# Designing a minibinder against a Chloroflexota M23 metallopeptidase

An exposed strand offers backbone hydrogen bonds, while a helix that mixes greasy and charged residues needs both nonpolar cover and polar partners. This site has both, with an irregular loop between them, and a binder must suit all of these surfaces at once. The target was an M23 family metallopeptidase from Chloroflexota, possibly a single domain of it, and the binder was an 85-residue miniprotein. All structures and binding effects here were computed, and none were measured.

Target sequence: MADGVVVRAALDYRGLTAAQNAAYAARSIELGYTPADVLDGYRGRQVWIDHGGGLVSHYAHLGSIAPGIVEGAAVTRGQVIATVGNSGTPGSVDSQTYDVHLHLELWLGDHFVGQFLRPIEAREWLEKMLQ

Starting binder: GRTERPVPKVEKNGKTYRDARLAIEDAPDSVTATLRYADDGAPRRTTLTLPFSPDARSREEEFAALGRKAPEIRAILRQAFGRLQ

Folding the sequences together gives this model.
């Protein structure tokens, strides 16, 4: 049974350089907010999985992407799709081990999961789902 | 607001982690869950941020969609965060 289909795999992500990091910071300061392309760059190496019914998961800051994880590939629940890294974080300019963590986002169609809930409802739902 | 609790045992990807902590933090525009743990002494974390919008017109539809997709979302979260015990 397939758990989803890969809809993005950033196989050619080349890492954040000091110059890119400085440019991203300068653009964000100039604008007074972080634009979408800079945010995407700071997410680093990513995989996106479409689980059907509009549900898409985004996995960010990945270290390496597993063999066979390419756009169009089917994945099953529990399958390891990548290693966790620090890609795209400012610390990754000089280190591959500083601030290693997984950043997850969840989408339903054109909005984030829980986007239209009240804050207390979103919190209660999240606590329930993580039990 | 922010709450934080110990999670004595986290099982994920065939490994067991001890002394993990789960924090859930409300911000004006999002709720974030962060699991902090150590992997052979190295600090690690997994985060999920749920941004939200004041447009309550879609609230009932959102709850219905979350109900329909709950098994899939649980599976995703259990793989990313692990089984929290």
């Amino acid at each position: 049974m397939a758990d989803g289909v890969v809809v993005r795999a950033a196989l050619d992500y080349r890492g954040l350089t000091a110059a890119q990091n400085a440019a991203y910071a300068a653009r964000s300061i100039e604008l007074g907010y972080t634009p979408a392309d800079v945010l995407d760059g700071y997410r680093g190496r990513q995989v996106w999985i479409d689980h059907g019914g509009g549900l898409v998961s985004h996995y960010a800051h990945l270290g390496s992407i597993a063999p066979g994880i390419v756009e169009g590939a089917a994945v099953t629940r529990g399958q390891v799709i990548a290693t966790v890294g620090n890609s795209g974080t400012p610390g990754s300019v000089d280190s591959q081990t500083y601030d290693v963590h997984l950043h997850l986002e969840l989408w339903l169609g054109d909005h984030f999961v829980g986007q239209f809930l009240r804050p207390i409802e979103a919190r209660e739902w999240l606590e329930k789902m993580l039990q | 607001g922010r709450t934080e609790r110990p999670v004595p045992k986290v099982e994920k990807n065939g490994k067991t982690y001890r002394d993990a902590r789960l924090a859930i933090e409300d911000a004006p525009d999002s709720v974030t869950a962060t699991l902090r743990y150590a992997d052979d002494g190295a600090p690690r974390r997994t985060t999920l941020t749920l941004p939200f919008s004041p447009d309550a017109r879609s609230r009932e539809e959102e709850f219905a969609a979350l109900g329909r997709k709950a098994p899939e979302i649980r599976a995703i979260l259990r793989q990313a965060f692990g089984r929290l015990q």

In the starting model, a binder strand paired with target Leu102 and Leu104, and the binder's sheet met the target helix around Arg123 and Leu126. The binder's own helix ran past target Phe116, Trp125 and Met129. Each trial made one binder edit to the parent, the best design up to that point.

## The target helix and the loop before it

In trial 1, the binder bearing A70L was predicted to engage the target more tightly than the parent did. Ala70, on the binder helix, had only grazed target Met129, whereas leucine rested against it. The longer nonpolar side chain probably filled spare room beside the methionine. A70L was carried forward into the new parent.

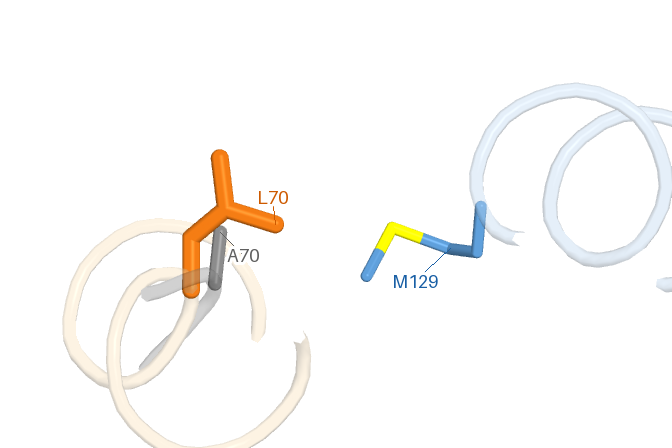
A70L beside target Met129, with the old side chain gray, the new one orange and target residues blue. The close-ups each come from a single predicted structure, whose polar contacts are dashed; the text follows the consensus of the predictions, so the two can differ.

Trial 2 tested D55E in a binder loop, which made for an essentially unchanged binder in the prediction. Asp55 had leaned on target Phe116, but the longer glutamate found no lasting partner. With the charge retained, that contact appeared dispensable.

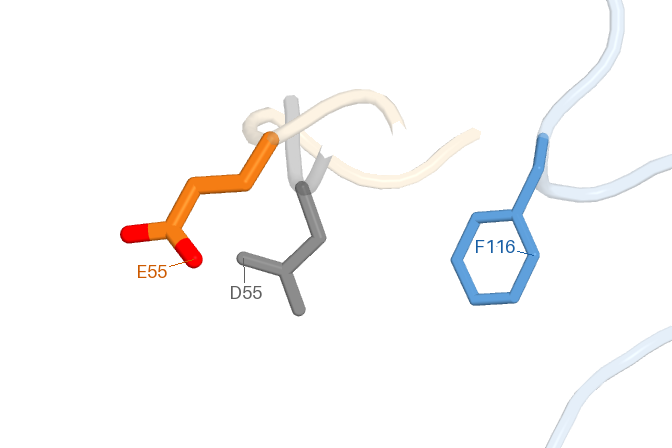
D55E with target Phe116.

After V31I in trial 3, the binder showed a predicted loss in affinity relative to the parent. Both side chains at this strand position touched target Ala122, Arg123 and Leu126, but binder Ile24 lost its contact with Leu126. The extra methyl group may have crowded an already snug fit.

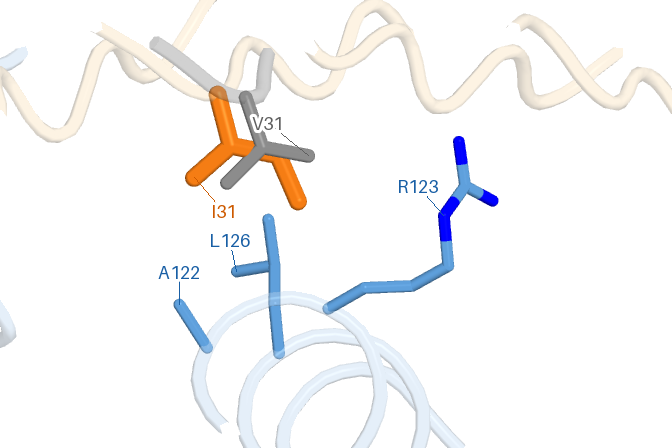
V31I with target Ala122, Arg123 and Leu126.

The binder bearing R57F, in trial 4, was predicted to hold the target about as tightly as the parent did. Arg57, on the binder helix, had formed a salt bridge with target Asp110 and lain against target Phe116. Phenylalanine gave up the bridge and only brushed the ring, suggesting that neither contact contributed much.

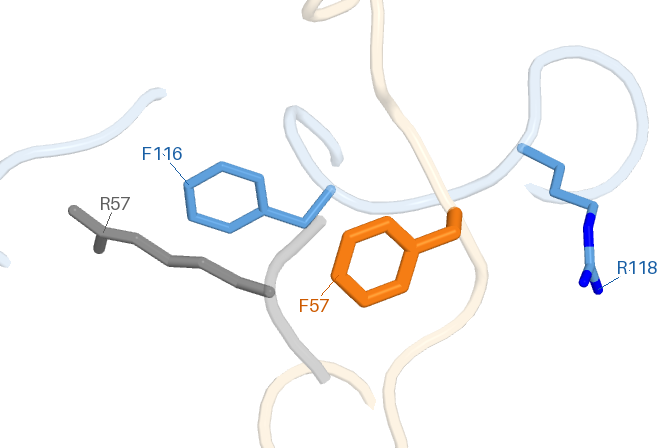
R57F with target Phe116 and Arg118, the old binder overlaid on the new pose.

In trial 5, I24W made for a far worse predicted binder. Tryptophan at this strand position still touched target Arg123, Leu126 and Glu127, and added a hydrogen bond to Glu127. However, the backbone hydrogen bond to Arg123 disappeared, as did the contacts of binder Val31 with Arg123 and binder Leu22 with target Leu130. The bulky ring probably disturbed the seating of the sheet on the target helix.

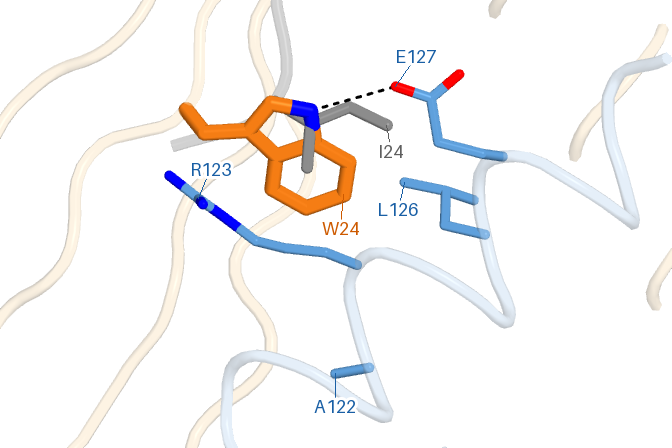
I24W with target Ala122, Arg123, Leu126 and Glu127.

## Around target Phe116

After E62Q in trial 6, modelled affinity fell below the parent's. Glu62, on the binder helix, had hydrogen-bonded to target His111 and the Gly114 backbone, and touched Leu117. Glutamine bonded to the backbone of target Phe112, Gly114 and Gln115 and touched Phe116, but lost His111 and Leu117. This loop seemed to prefer a charged carboxylate to a neutral amide of similar size.

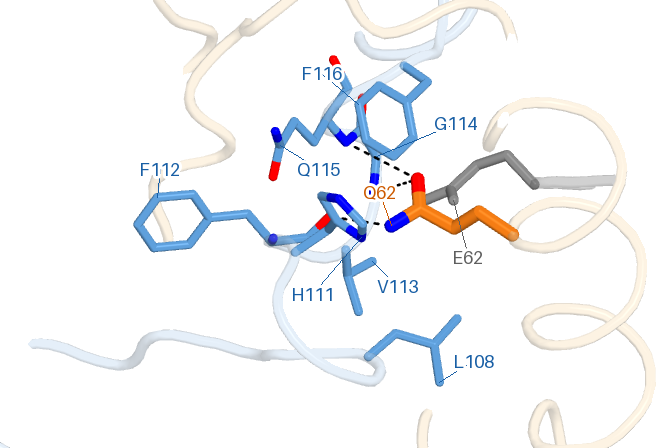
E62Q with target Leu108 and the loop from His111 to Phe116.

Trial 7 introduced D55L, and this binder was expected to engage the target less tightly than the parent did. Leucine kept the contact with target Phe116. Binder Phe52 lost touch with target Ala122, but that had also happened with D55E, so the contacts did not explain the result. The binder loop may simply favor an acidic or polar residue here.

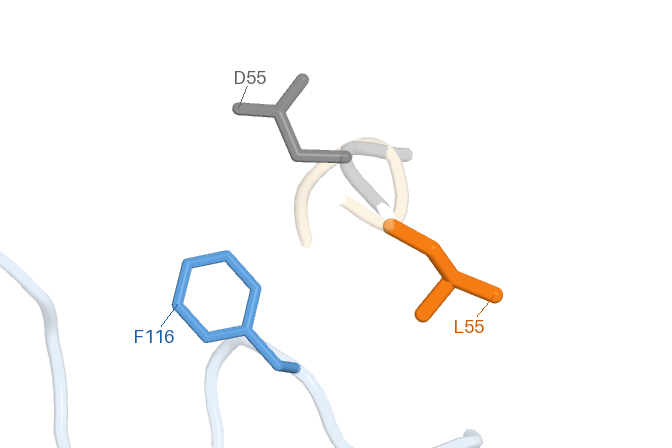
D55L with target Phe116.

E62H, in trial 8, made for a much poorer binder by prediction. Histidine settled against target Leu108, Val113 and Phe116 and bonded to the Val113 backbone, abandoning the glutamate's bonds to His111 and Gly114. As with glutamine, new contacts apparently could not replace the carboxylate, and the rigid ring may have fitted less well still.

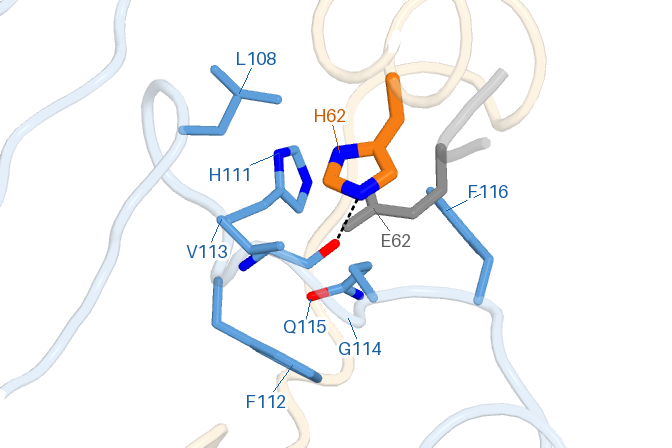
E62H with target Leu108 and residues His111 through Phe116.

## The paired strands and the rim

After Q79E in trial 9, predicted affinity was roughly level with the parent's. Gln79, on the binder helix, had hydrogen-bonded to the backbone of target Met1, Gly78 and Gln79. Glutamate kept only its hold on Met1, so the other bonds at this rim were probably worth little.

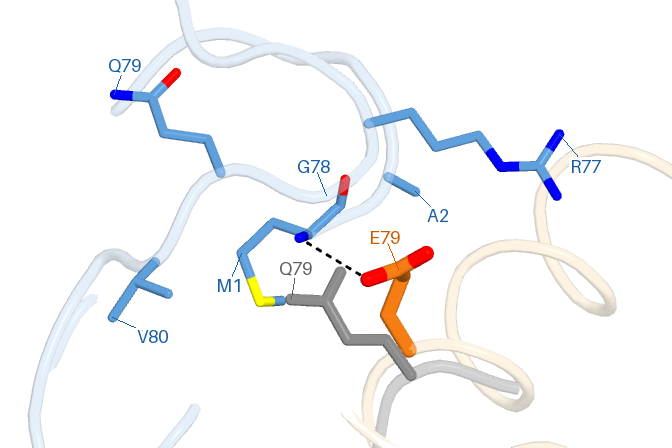
Q79E with target Met1, Ala2 and Arg77 through Val80.

In trial 10, the binder bearing R45V was predicted to bind less tightly than the parent. Valine preserved the strand's backbone pairing with target Leu102 and still touched His101. It could not reproduce the arginine's salt bridge to target Asp99 or its hydrogen bond to His101, and those losses were the likely cost.

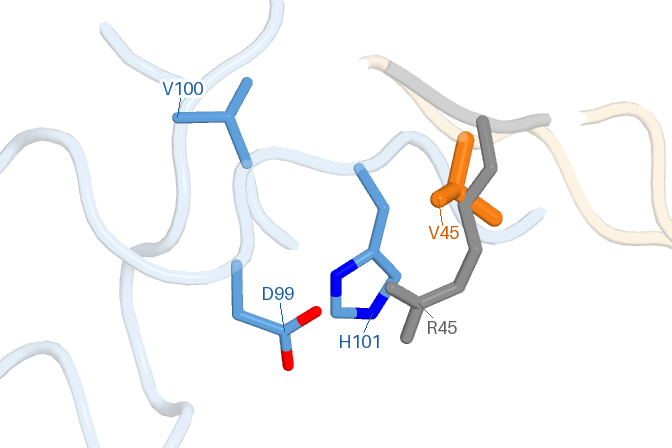
R45V with target Asp99, Val100 and His101.

T32F, in trial 11, left predicted binding about the same. Thr32, on a binder strand, had no persistent target contact, and phenylalanine merely skimmed target Leu126. The ring presumably buried too little surface to matter.

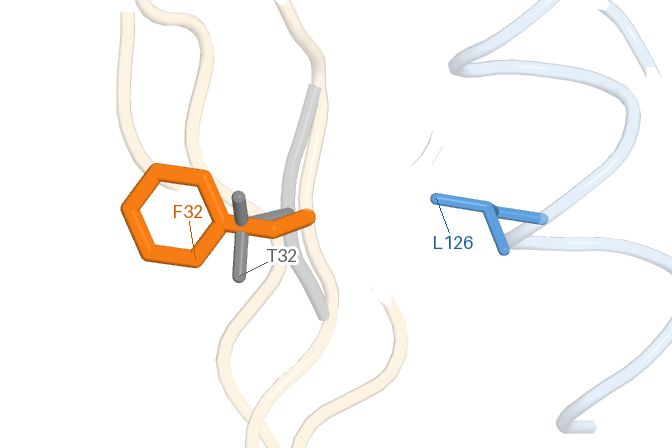
T32F with target Leu126.

After A75R in trial 12, the binder remained near parity with the parent in computed affinity. Ala75, on the binder helix, had touched target Ala2 and Arg77. Arginine kept only the Arg77 contact, bringing like charges together. Flexible side chains at a solvated edge may tolerate such a pairing.

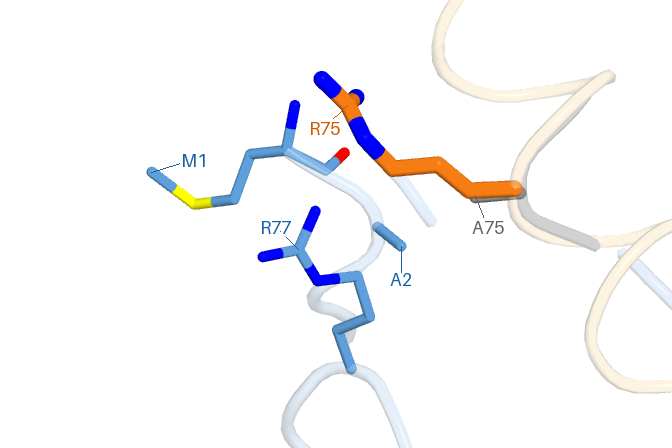
A75R with target Met1, Ala2 and Arg77.

The binder bearing T49Q, in trial 13, was modelled as gripping the target about as well as the parent did. Threonine and glutamine alike made only glancing contact with target His103 and Leu104. This side chain appeared to add little to the strand pairing.

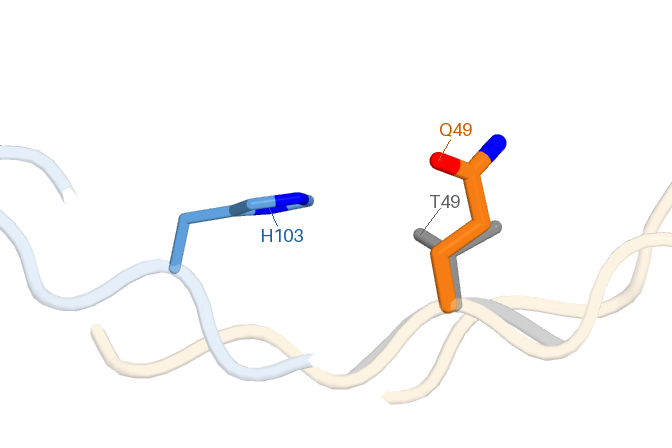
T49Q with target His103.

## Along the binder helix and its tail

In trial 14, R57L made for no clear change in predicted binding. Leucine lost the arginine's contacts with target Asp110 and Phe116 and formed no stable replacements. Together with R57F, this suggested that the salt bridge was expendable, perhaps because water competed for it.

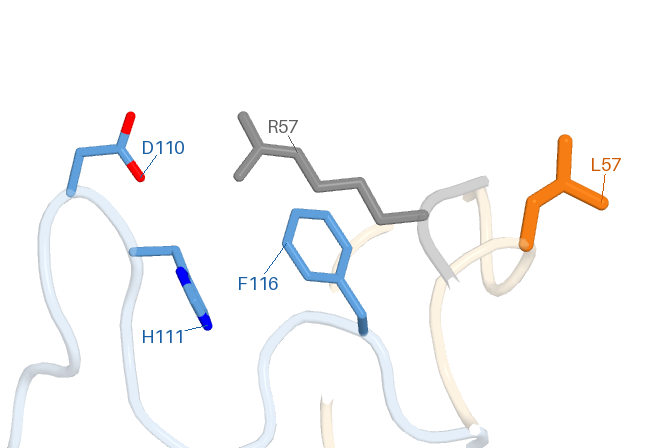
R57L with target Asp110, His111 and Phe116.

After F81V in trial 15, the binder lost predicted affinity relative to the parent. Valine still reached target Leu130, but binder Val31 lost contact with target Arg123, and binder Ala33 with target Leu126. The larger phenylalanine probably covered Leu130 better and helped seat the neighboring sheet.

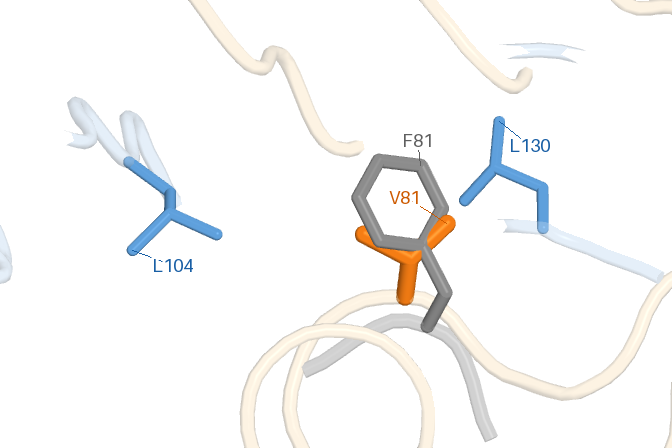
F81V with target Leu104 and Leu130.

The binder bearing L84H, in trial 16, was expected to engage the target about as tightly as the parent did. In the binder's tail, a nonpolar contact with target Leu130 gave way to a hydrogen bond with its backbone. Either the exchange was even or neither interaction mattered much.

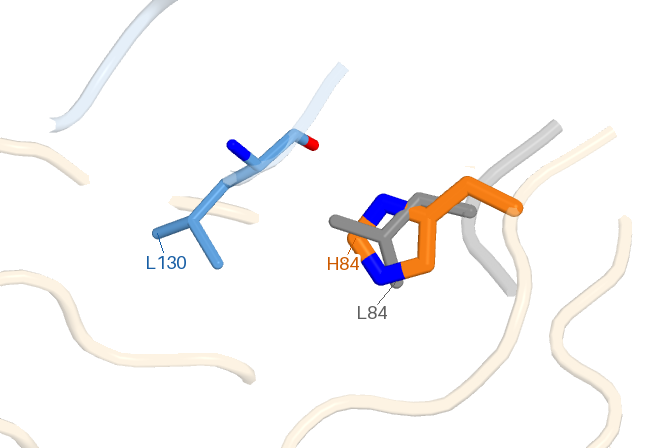
L84H with target Leu130.

In trial 17, F63N made for a better predicted binder. Phe63, on the binder helix, had lain against target Leu117 and Glu121, whereas asparagine hydrogen-bonded to Glu121 and Trp125. An amide can donate to a carboxylate and accept from an indole NH, so it probably suited this polar patch better than a phenyl ring did. Binder Thr49 also gained backbone pairing with target Leu104. F63N joined A70L in the parent.

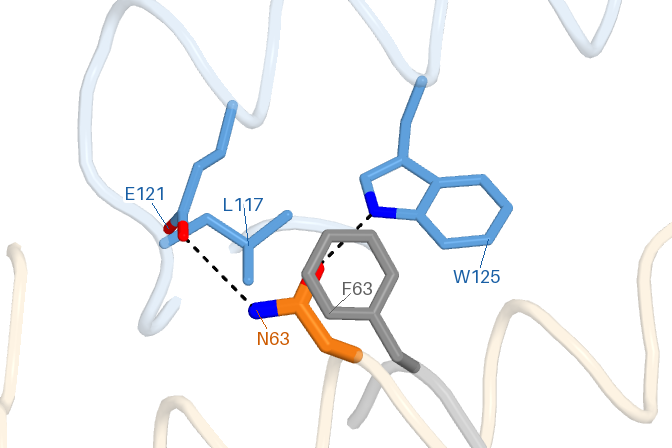
F63N with target Leu117, Glu121 and Trp125.

After R78L in trial 18, predicted affinity stayed close to that of the new parent. Arg78, on the binder helix, had hydrogen-bonded to the backbone of Gln131 at the end of the target chain, and leucine made no lasting contact. A bond to a possibly mobile terminus seemed to count for little.

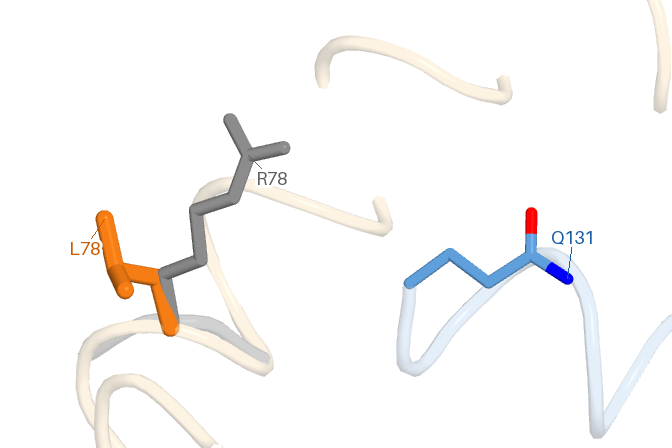
R78L with target Gln131.

## What the target wants

The best design carried A70L and F63N. It was predicted to bind far better than the starting design, with a confidently modelled interface.

Final binder: GRTERPVPKVEKNGKTYRDARLAIEDAPDSVTATLRYADDGAPRRTTLTLPFSPDARSREEENAALGRKLPEIRAILRQAFGRLQ

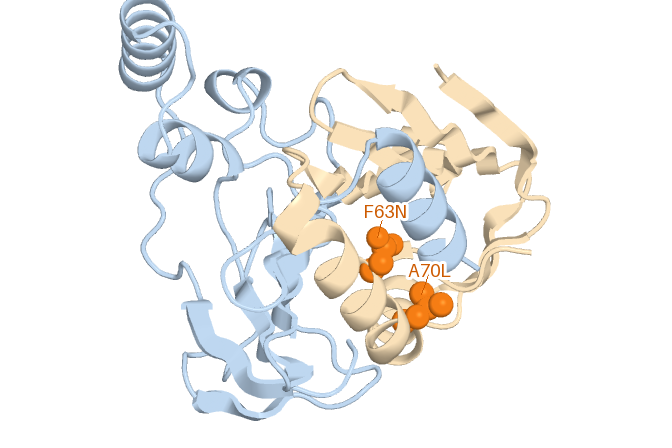
The whole final complex, with the target pale blue, the binder pale orange and the side chains that differ from the start as orange spheres.

Along the target helix, the predictions favored matching each patch in size and polarity. Binder position 70 did better with leucine, which lay against target Trp125, Lys128 and Met129 in the final model. Position 63 preferred a small amide that could bond to target Glu121 and Trp125. Near target Arg123 and Leu126, the compact binder residues Ile24 and Val31 beat larger replacements, while target Leu130 was better served by binder Phe81 than by valine.

Elsewhere, the predictions favored binder Glu62 against the target loop around Gly114, and binder Arg45 reaching target Asp99 and His101. Backbone pairing with target Leu102 and Leu104 was present in both the starting and final models. Binder position 55 accepted either acidic residue, and positions 32, 49, 57, 75, 78, 79 and 84 tolerated the replacements tried without gaining from them.

The changes to avoid, according to the predictions, were extra bulk at binder positions 24 and 31, a small side chain at 81, leucine at 55, and loss of the charged residues at 45 and 62.